Client: What are we starting from?

Consultant: The target is a DNA packaging protein from Devosia: MSAGGEWIPATCSRADLSILFGVSIRTIDNLIATGIIVPAEQRGMYQTLPSVVAYLEDLRNKAAGRSKDTALAEERAKTASIERQIAEIKLSQLRGAVLPLDEVAEAWSAFGRSLKAAFLAVPAKLRARIPHMTAFDQETAREIITDTLTALAEEISVGVVGADAKDIEPDDA

The starting design is a 70-residue minibinder: SINDRLIELGEKLIEFLGDDSEEVRELRKNTKKYREQVDAVKNSDDDLSEEEKQRILEAQAKIVAPFLLQ

Structure prediction before any mutation:
């Protein structure tokens, strides 16, 4: 884990980019010449985050153009996508909380919808597992679940995480 | 954190339902994606303070919340 040593400043040198991208300085110079790496106002310095985003996009384009549906190329494409998401989140934070990309927000919305759908499937599953459970009991469970979902959504919206039960040890059990 | 609780809820529901219904398949896929994104923010601790990470994670959870109310 190299947390402290990987702060990304607003501008950086060619040597910094060589280390950050894991490529030779000659490769960095080629990327400068092709316009992928974005210069900063200070001579010899480059804008870090725009250059990272452009470089990841270039890698994705090259992988897509060279691969014949091999597992390796597909895995590299997935890795590049994750790293791009991280860079875009960091850029958003540095620029004052620009909203996440529509693609990322859609994935979060899909999680919420699938959580609700799964939770609402629980009453029928309970009835299937508990032979004496009546249709009335099933409806009662559904109402409790619906009320619980409403309470959870309100808790999230008002930001009371942690006020209810301080996560003692890190949030994880 | 609220995101860890949401992820744990998703994982527990997958285990409880225990079948190959569309609901479970979608939840498994989406819980995995959500966890990966939460971990990406948590593990990017070089340039972001813990308060900045908390704000990003809080915004992530707040996008989820309206879809629990429908």

Structures and mutation effects alike are inferred from computer predictions, not measured. The binder's three helices meet a largely nonpolar target surface that includes Trp108, Phe111, Leu115, Phe119 and Ile156. Each mutant is compared with the template, the best design so far.

Client: Binder Tyr34 lies against target Trp108 and Phe111, Gln37 hydrogen-bonds to that tryptophan, and Leu48 grazes the target. Any binding penalty from Tyr34 to Phe, Gln37 to Glu and Leu48 to Asp?

Consultant: None predicted, and no bonus either, so the template stays. Phe34 keeps both aromatic partners, Glu37 touches the tryptophan without the hydrogen bond, and Asp48 has no lasting contact. Opposing effects could be cancelling.

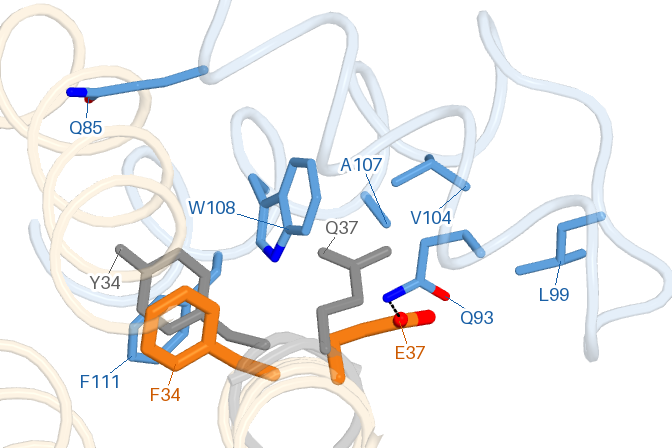
Gln37 to Glu and Tyr34 to Phe near target Trp108 and Phe111, with old side chains gray, new ones orange and target residues blue. Each close-up shows one of several predicted models, with close polar atoms joined by dashes; some don't hold up in repeat predictions, and the text doesn't count them.

Client: Ala59, in helix 3, has no regular target partner. True or false: Ala59 to Met makes a weaker binder.

Consultant: False; predicted binding barely shifts. Methionine finds no partner either, which probably explains it.

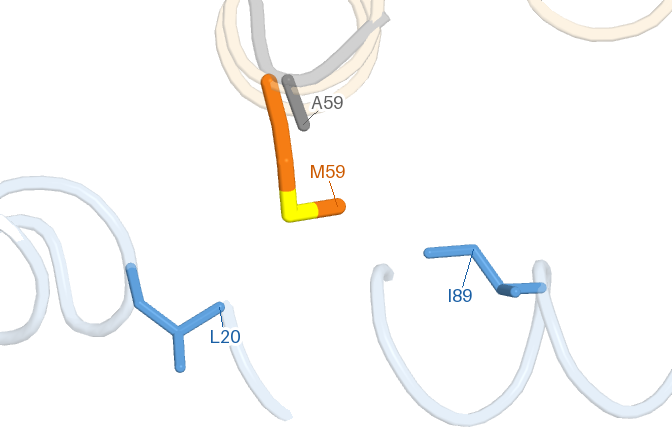
Ala59 to Met, with target Leu20 and Ile89.

Client: Leu13 touches target Ala118 and Phe119, Ser44 brushes target Lys90, and Leu69 meets target Thr150 and Ala153. Is Leu13 to Trp, Ser44 to Asp and Leu69 to Lys a gain-of-binding combination?

Consultant: No, it loses binding in the prediction. All three gain contacts, including a Lys69 salt bridge to target Glu154, but binder Phe16 leaves target Val122, Lys125 and Leu126. The bulky Trp13 may displace it, though the mutations aren't tested separately.

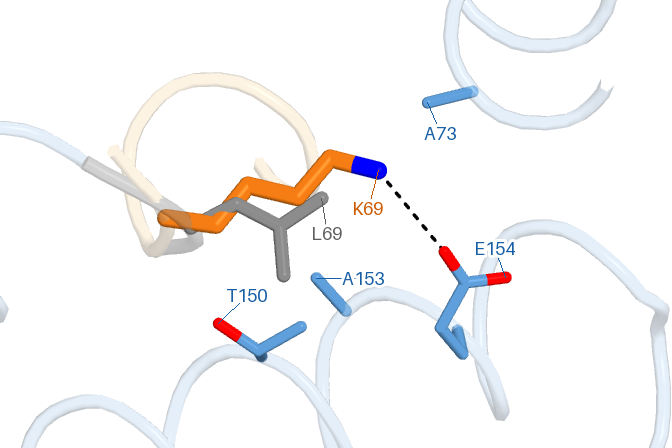
Leu69 to Lys, with target Thr150, Ala153 and Glu154.

Client: Asp4 and Lys42 are off the interface, and Ile7 skims target Phe111. Would Asp4 to Arg, Ile7 to Leu and Lys42 to Asn strengthen the grip?

Consultant: No, modelled binding stays roughly where it was. None of the replacements holds onto the target, so these positions seem peripheral.

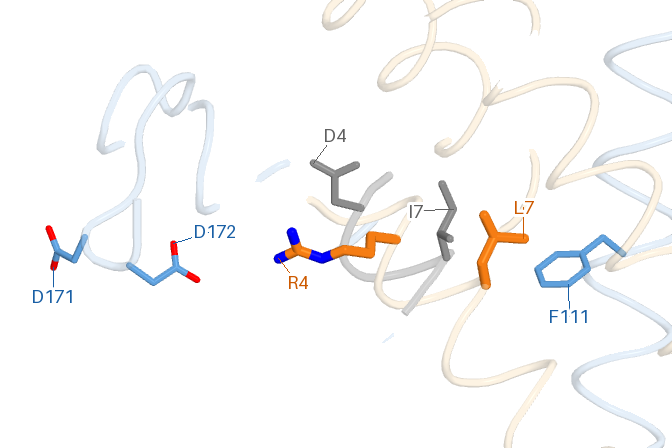
Asp4 to Arg and Ile7 to Leu, with target Phe111, Asp171 and Asp172.

Client: Ala65 rests on target Ala153 and Ile156. Evaluate the effect of Ala65 to Gly on affinity.

Consultant: No discernible effect is predicted. Glycine hardly reaches either partner, but the binder resettles and its Leu6 gains target Leu152, perhaps compensating for the missing methyl.

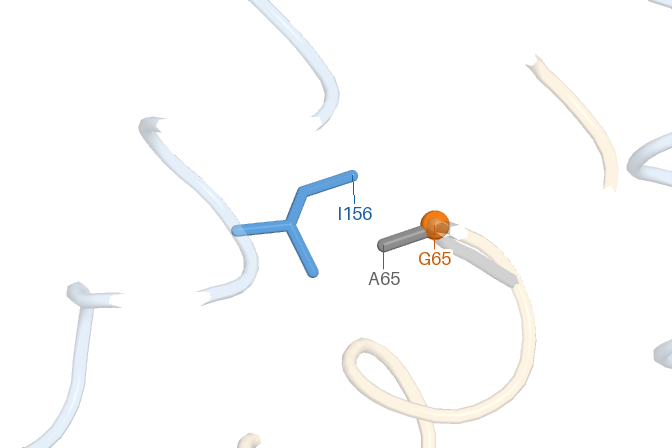
Ala65 to Gly beside target Ile156.

Client: Arg55, in helix 3, makes no lasting target contact. What happens with Arg55 to Ile?

Consultant: Predicted binding improves, and this becomes the template. The binder sits differently, but isoleucine has no consistent partner either, so the contacts don't explain the gain.

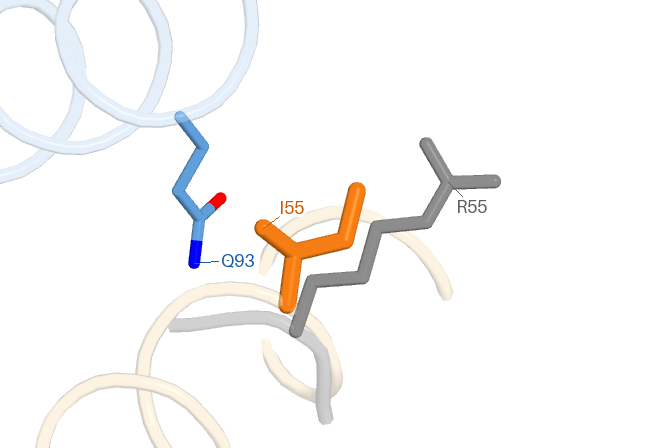
Arg55 to Ile near target Gln93.

Client: Phe16 nestles against target Val122, Lys125 and Leu126, with a backbone hydrogen bond to Arg129. Any penalty from Phe16 to Tyr?

Consultant: Yes, a predicted penalty. Tyrosine only grazes that arginine, and binder Leu17 loses target Ala121 and Val122. The added hydroxyl probably suits this greasy patch poorly, since burying one without a partner is costly.

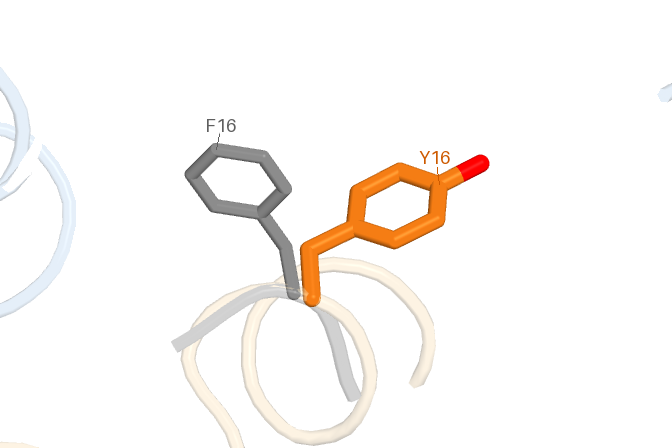
Phe16 to Tyr, with no target residue near enough to draw.

Client: Back to Tyr34, against target Trp108 and Phe111. True or false: Tyr34 to Phe alone weakens binding.

Consultant: True, it is predicted to be weaker. The ring keeps both partners, but the binder moves, and its Leu27 and Leu68 lose target Ala118 and Gly112 respectively. The earlier neutral mutant containing Phe34 had other mutations and another template, so context may matter.

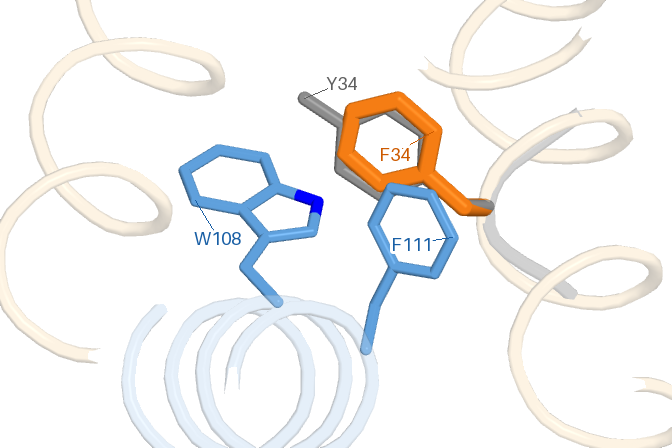
Tyr34 to Phe against target Trp108 and Phe111.

Client: Asn30 hydrogen-bonds to target Ser114 and the Ala110 backbone. Leu69 touches target Thr150 and Ala153, and Gln70 makes a backbone hydrogen bond with target Lys116. Should Asn30 to Ala, Leu69 to Gln and Gln70 to Asp count as a gain?

Consultant: No, computed binding falls. Ala30 forfeits both hydrogen bonds, Gln69 loses the threonine, and binder Arg5 loses its salt bridge to target Glu155. These losses may outweigh Asp70's new salt bridge to the lysine, but no single mutation can be blamed.

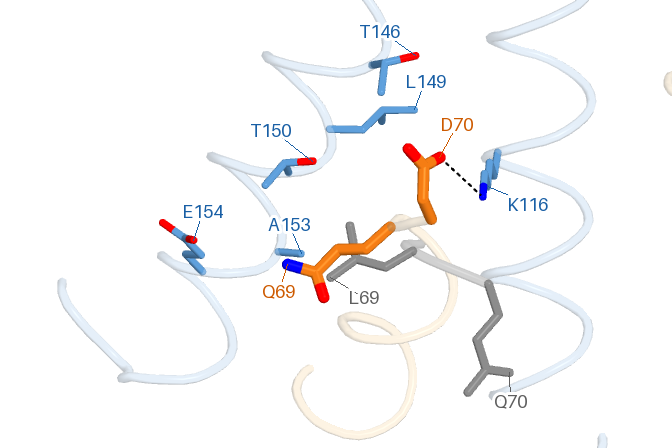
Leu69 to Gln and Gln70 to Asp, with target Lys116, Thr150 and Ala153.

Client: Gly10, in helix 1, just reaches target Leu115. Would Gly10 to Ala tighten the grip?

Consultant: No, it weakens the modelled grip. The methyl meets target Phe111, while binder Arg5 loses its salt bridge and Leu9 leaves target Leu115. Alanine usually stabilizes helices, but there may be too little room here.

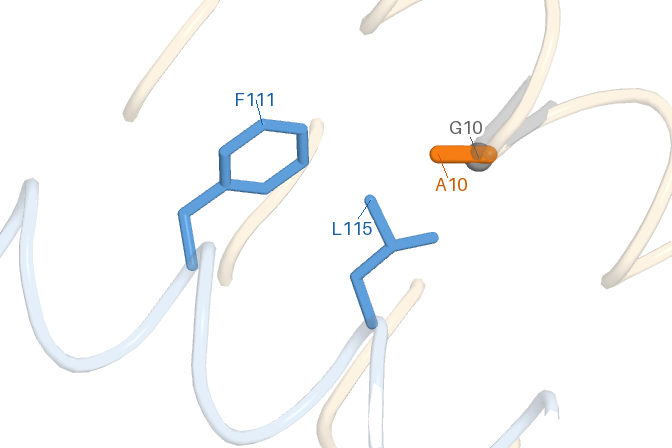
Gly10 to Ala, with target Phe111 and Leu115.

Client: Tyr34 has its two aromatic partners, while Ile55 and Leu57 have no steady ones. How do Tyr34 to Trp, Ile55 to Val and Leu57 to Lys affect affinity?

Consultant: Predicted affinity drops sharply. Trp34 keeps both partners, Val55 reaches target Lys90 and Lys57 finds nothing, while binder Thr31 and Val64 both lose target Phe111. The larger ring might crowd that area, but its effect isn't isolated.

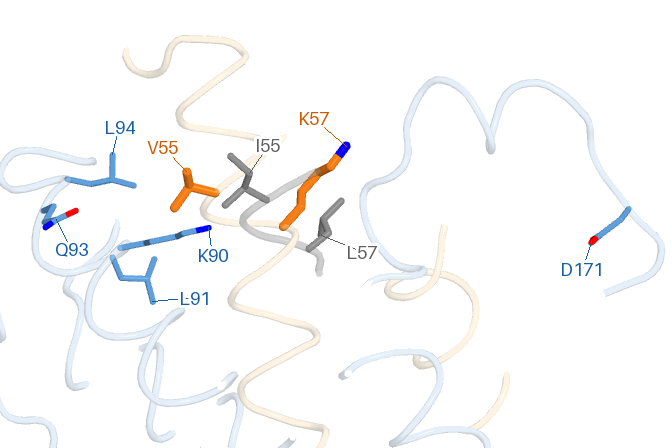
Ile55 to Val and Leu57 to Lys, with target Lys90, Leu91 and Leu94.

Client: Ser44, in a loop, has no firm contact in this template. What happens with Ser44 to Ala?

Consultant: Binding is expected to deteriorate. Ala44 reaches target Leu94, but binder Leu68 loses target Gly112, and binder Lys62 nears target Arg60, a like charge. Those changes may outweigh the new contact.

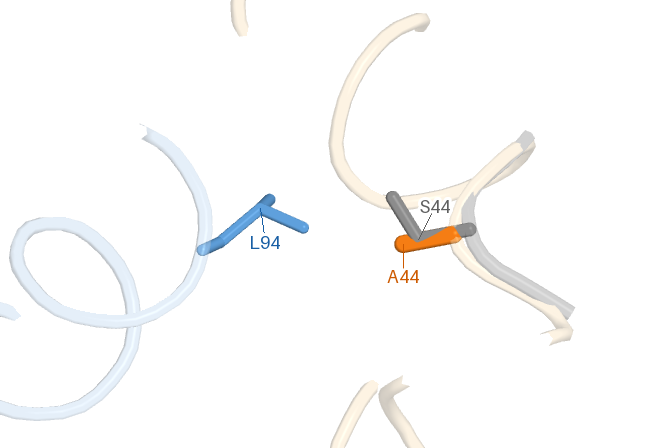
Ser44 to Ala beside target Leu94.

Client: Asp47, in the same loop, also lacks a partner. Any penalty from Asp47 to Tyr?

Consultant: Yes, the prediction shows one. Tyrosine only brushes target Leu94, and binder Leu68 slips off target Leu149. The ring seems to bury too little to pay for that shift.

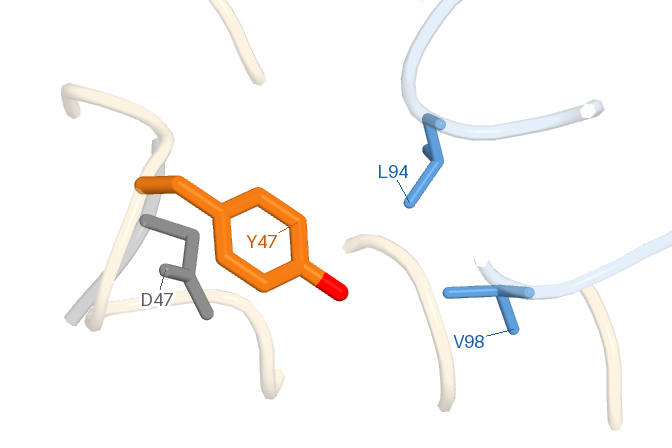
Asp47 to Tyr, with target Leu94 and Val98.

Client: Tyr34 and Gln60 both touch target Trp108, Tyr34 also meets Phe111, and Glu51 is free. True or false: Tyr34 to Leu, Glu51 to Phe and Gln60 to Arg weaken binding.

Consultant: False, predicted binding strengthens, and this becomes the template. Leu34 keeps both aromatic partners, Phe51 grazes target Ile168, and Arg60 spans target Pro100, Val104 and Trp108. Binder Asn3 now hydrogen-bonds to that tryptophan in place of Gln37. A smaller residue at 34 and arginine's long reach may improve the fit, but the credit belongs to the trio.

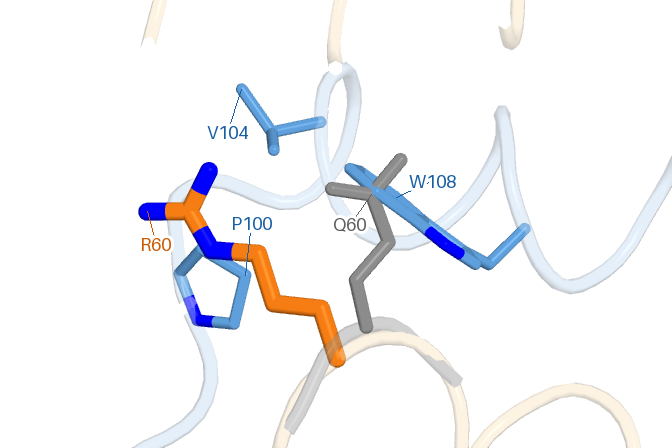
Gln60 to Arg, with target Pro100, Val104 and Trp108.

Client: Lys62 leans on target Ile156. Is Lys62 to Arg a gain-of-binding mutation?

Consultant: No, it is predicted to be neutral. Arginine keeps the contact, presumably because it offers a similar long chain and the same charge.

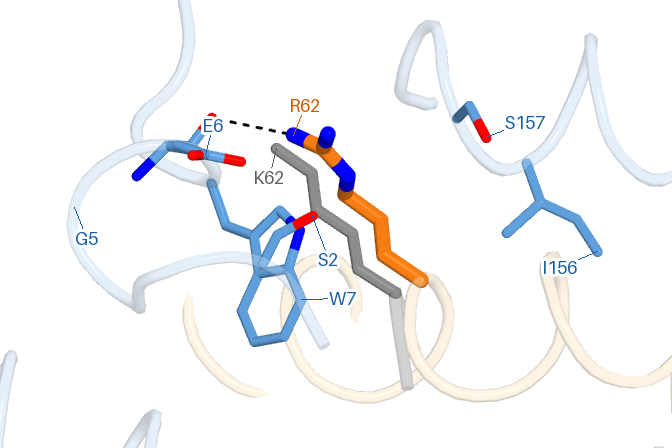
Lys62 to Arg, with target Ile156 and Ser157.

Client: Leu9 touches target Leu115 and Phe119. Would Leu9 to Ile strengthen the hold?

Consultant: No, computed binding hardly moves. Isoleucine keeps only the phenylalanine contact, which suggests some latitude in nonpolar shape here.

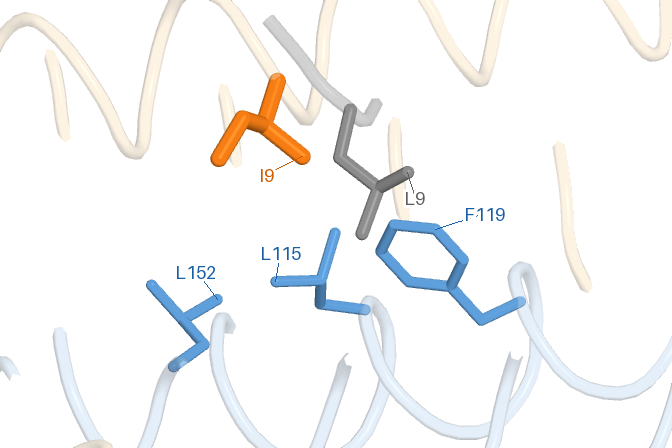
Leu9 to Ile, with target Leu115, Phe119 and Leu152.

Client: Glu52 forms a salt bridge with target Lys90, Ile55 now touches target Leu94, and Ala59 is unpartnered. Evaluate Glu52 to Ala, Ile55 to Leu and Ala59 to Ser.

Consultant: Predicted affinity is essentially unchanged. None of the new residues keeps a steady contact, so this edge probably contributes little.

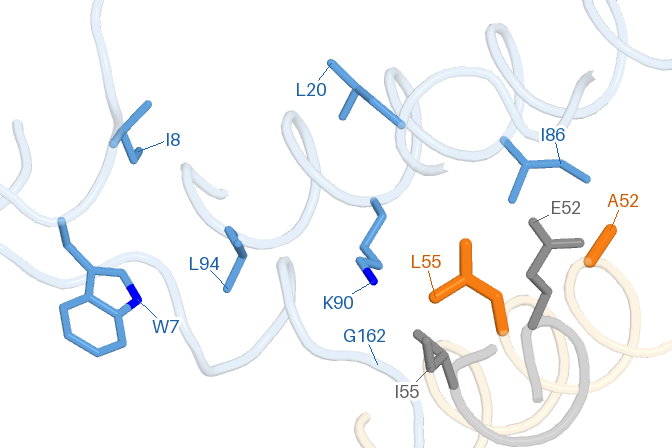
Ile55 to Leu and Glu52 to Ala, with target Lys90 and Leu94.

Client: What happens with Glu52 to Ala alone, given that bridge to target Lys90?

Consultant: Modelled binding stays level. Alanine merely skims target Glu88 and Ser92. The bridge appears dispensable, perhaps because water competes for such charges.

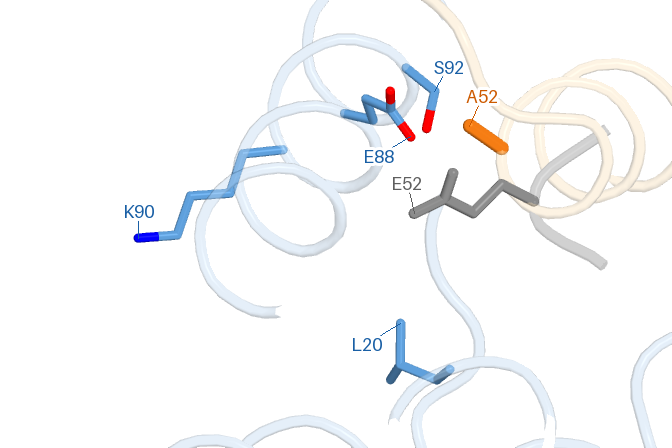
Glu52 to Ala, with target Glu88, Lys90 and Ser92.

Client: Which design is best overall?

Consultant: The one carrying Arg55 to Ile, Tyr34 to Leu, Glu51 to Phe and Gln60 to Arg: SINDRLIELGEKLIEFLGDDSEEVRELRKNTKKLREQVDAVKNSDDDLSEFEKQIILEARAKIVAPFLLQ

It is predicted to bind far better than the start, with a confidently modelled interface.

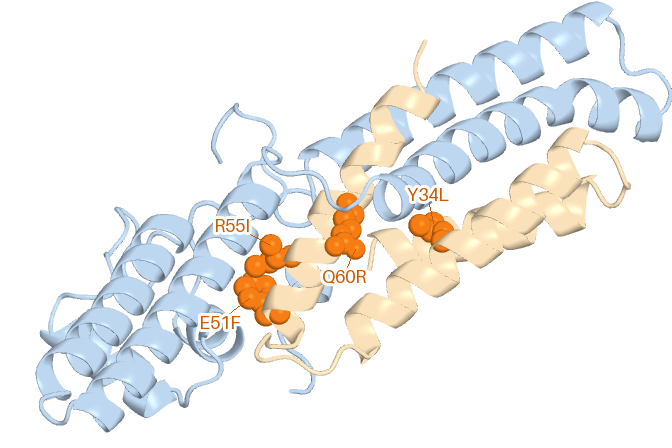
The final complex, target pale blue and binder pale orange, with mutated side chains as orange spheres.

Client: So what does this target want from a binder?

Consultant: The predictions favor close nonpolar packing. Binder Leu6, Leu27, Leu34, Ile63 and Val64 cover the target's Trp108 and Phe111 region. Leucine or isoleucine at 9, with Leu13, Phe16 and Leu17, follows the target from Leu115 to Leu126, while Phe67 and Leu68 flank target Gly112. They also favor Ile55, and Leu34, Phe51 and Arg60 as a set. The best design retains Asn30's hydrogen bonds and Arg5's salt bridge, whereas Glu52's bridge looks optional.

They favor keeping glycine at 10 and the loop's Ser44 and Asp47, and avoiding tyrosine at 16 or phenylalanine alone at 34. Tryptophan at 13 or 34 is suspect, though seen only in combinations. A new contact is unlikely to help if it pulls the binder off this nonpolar core.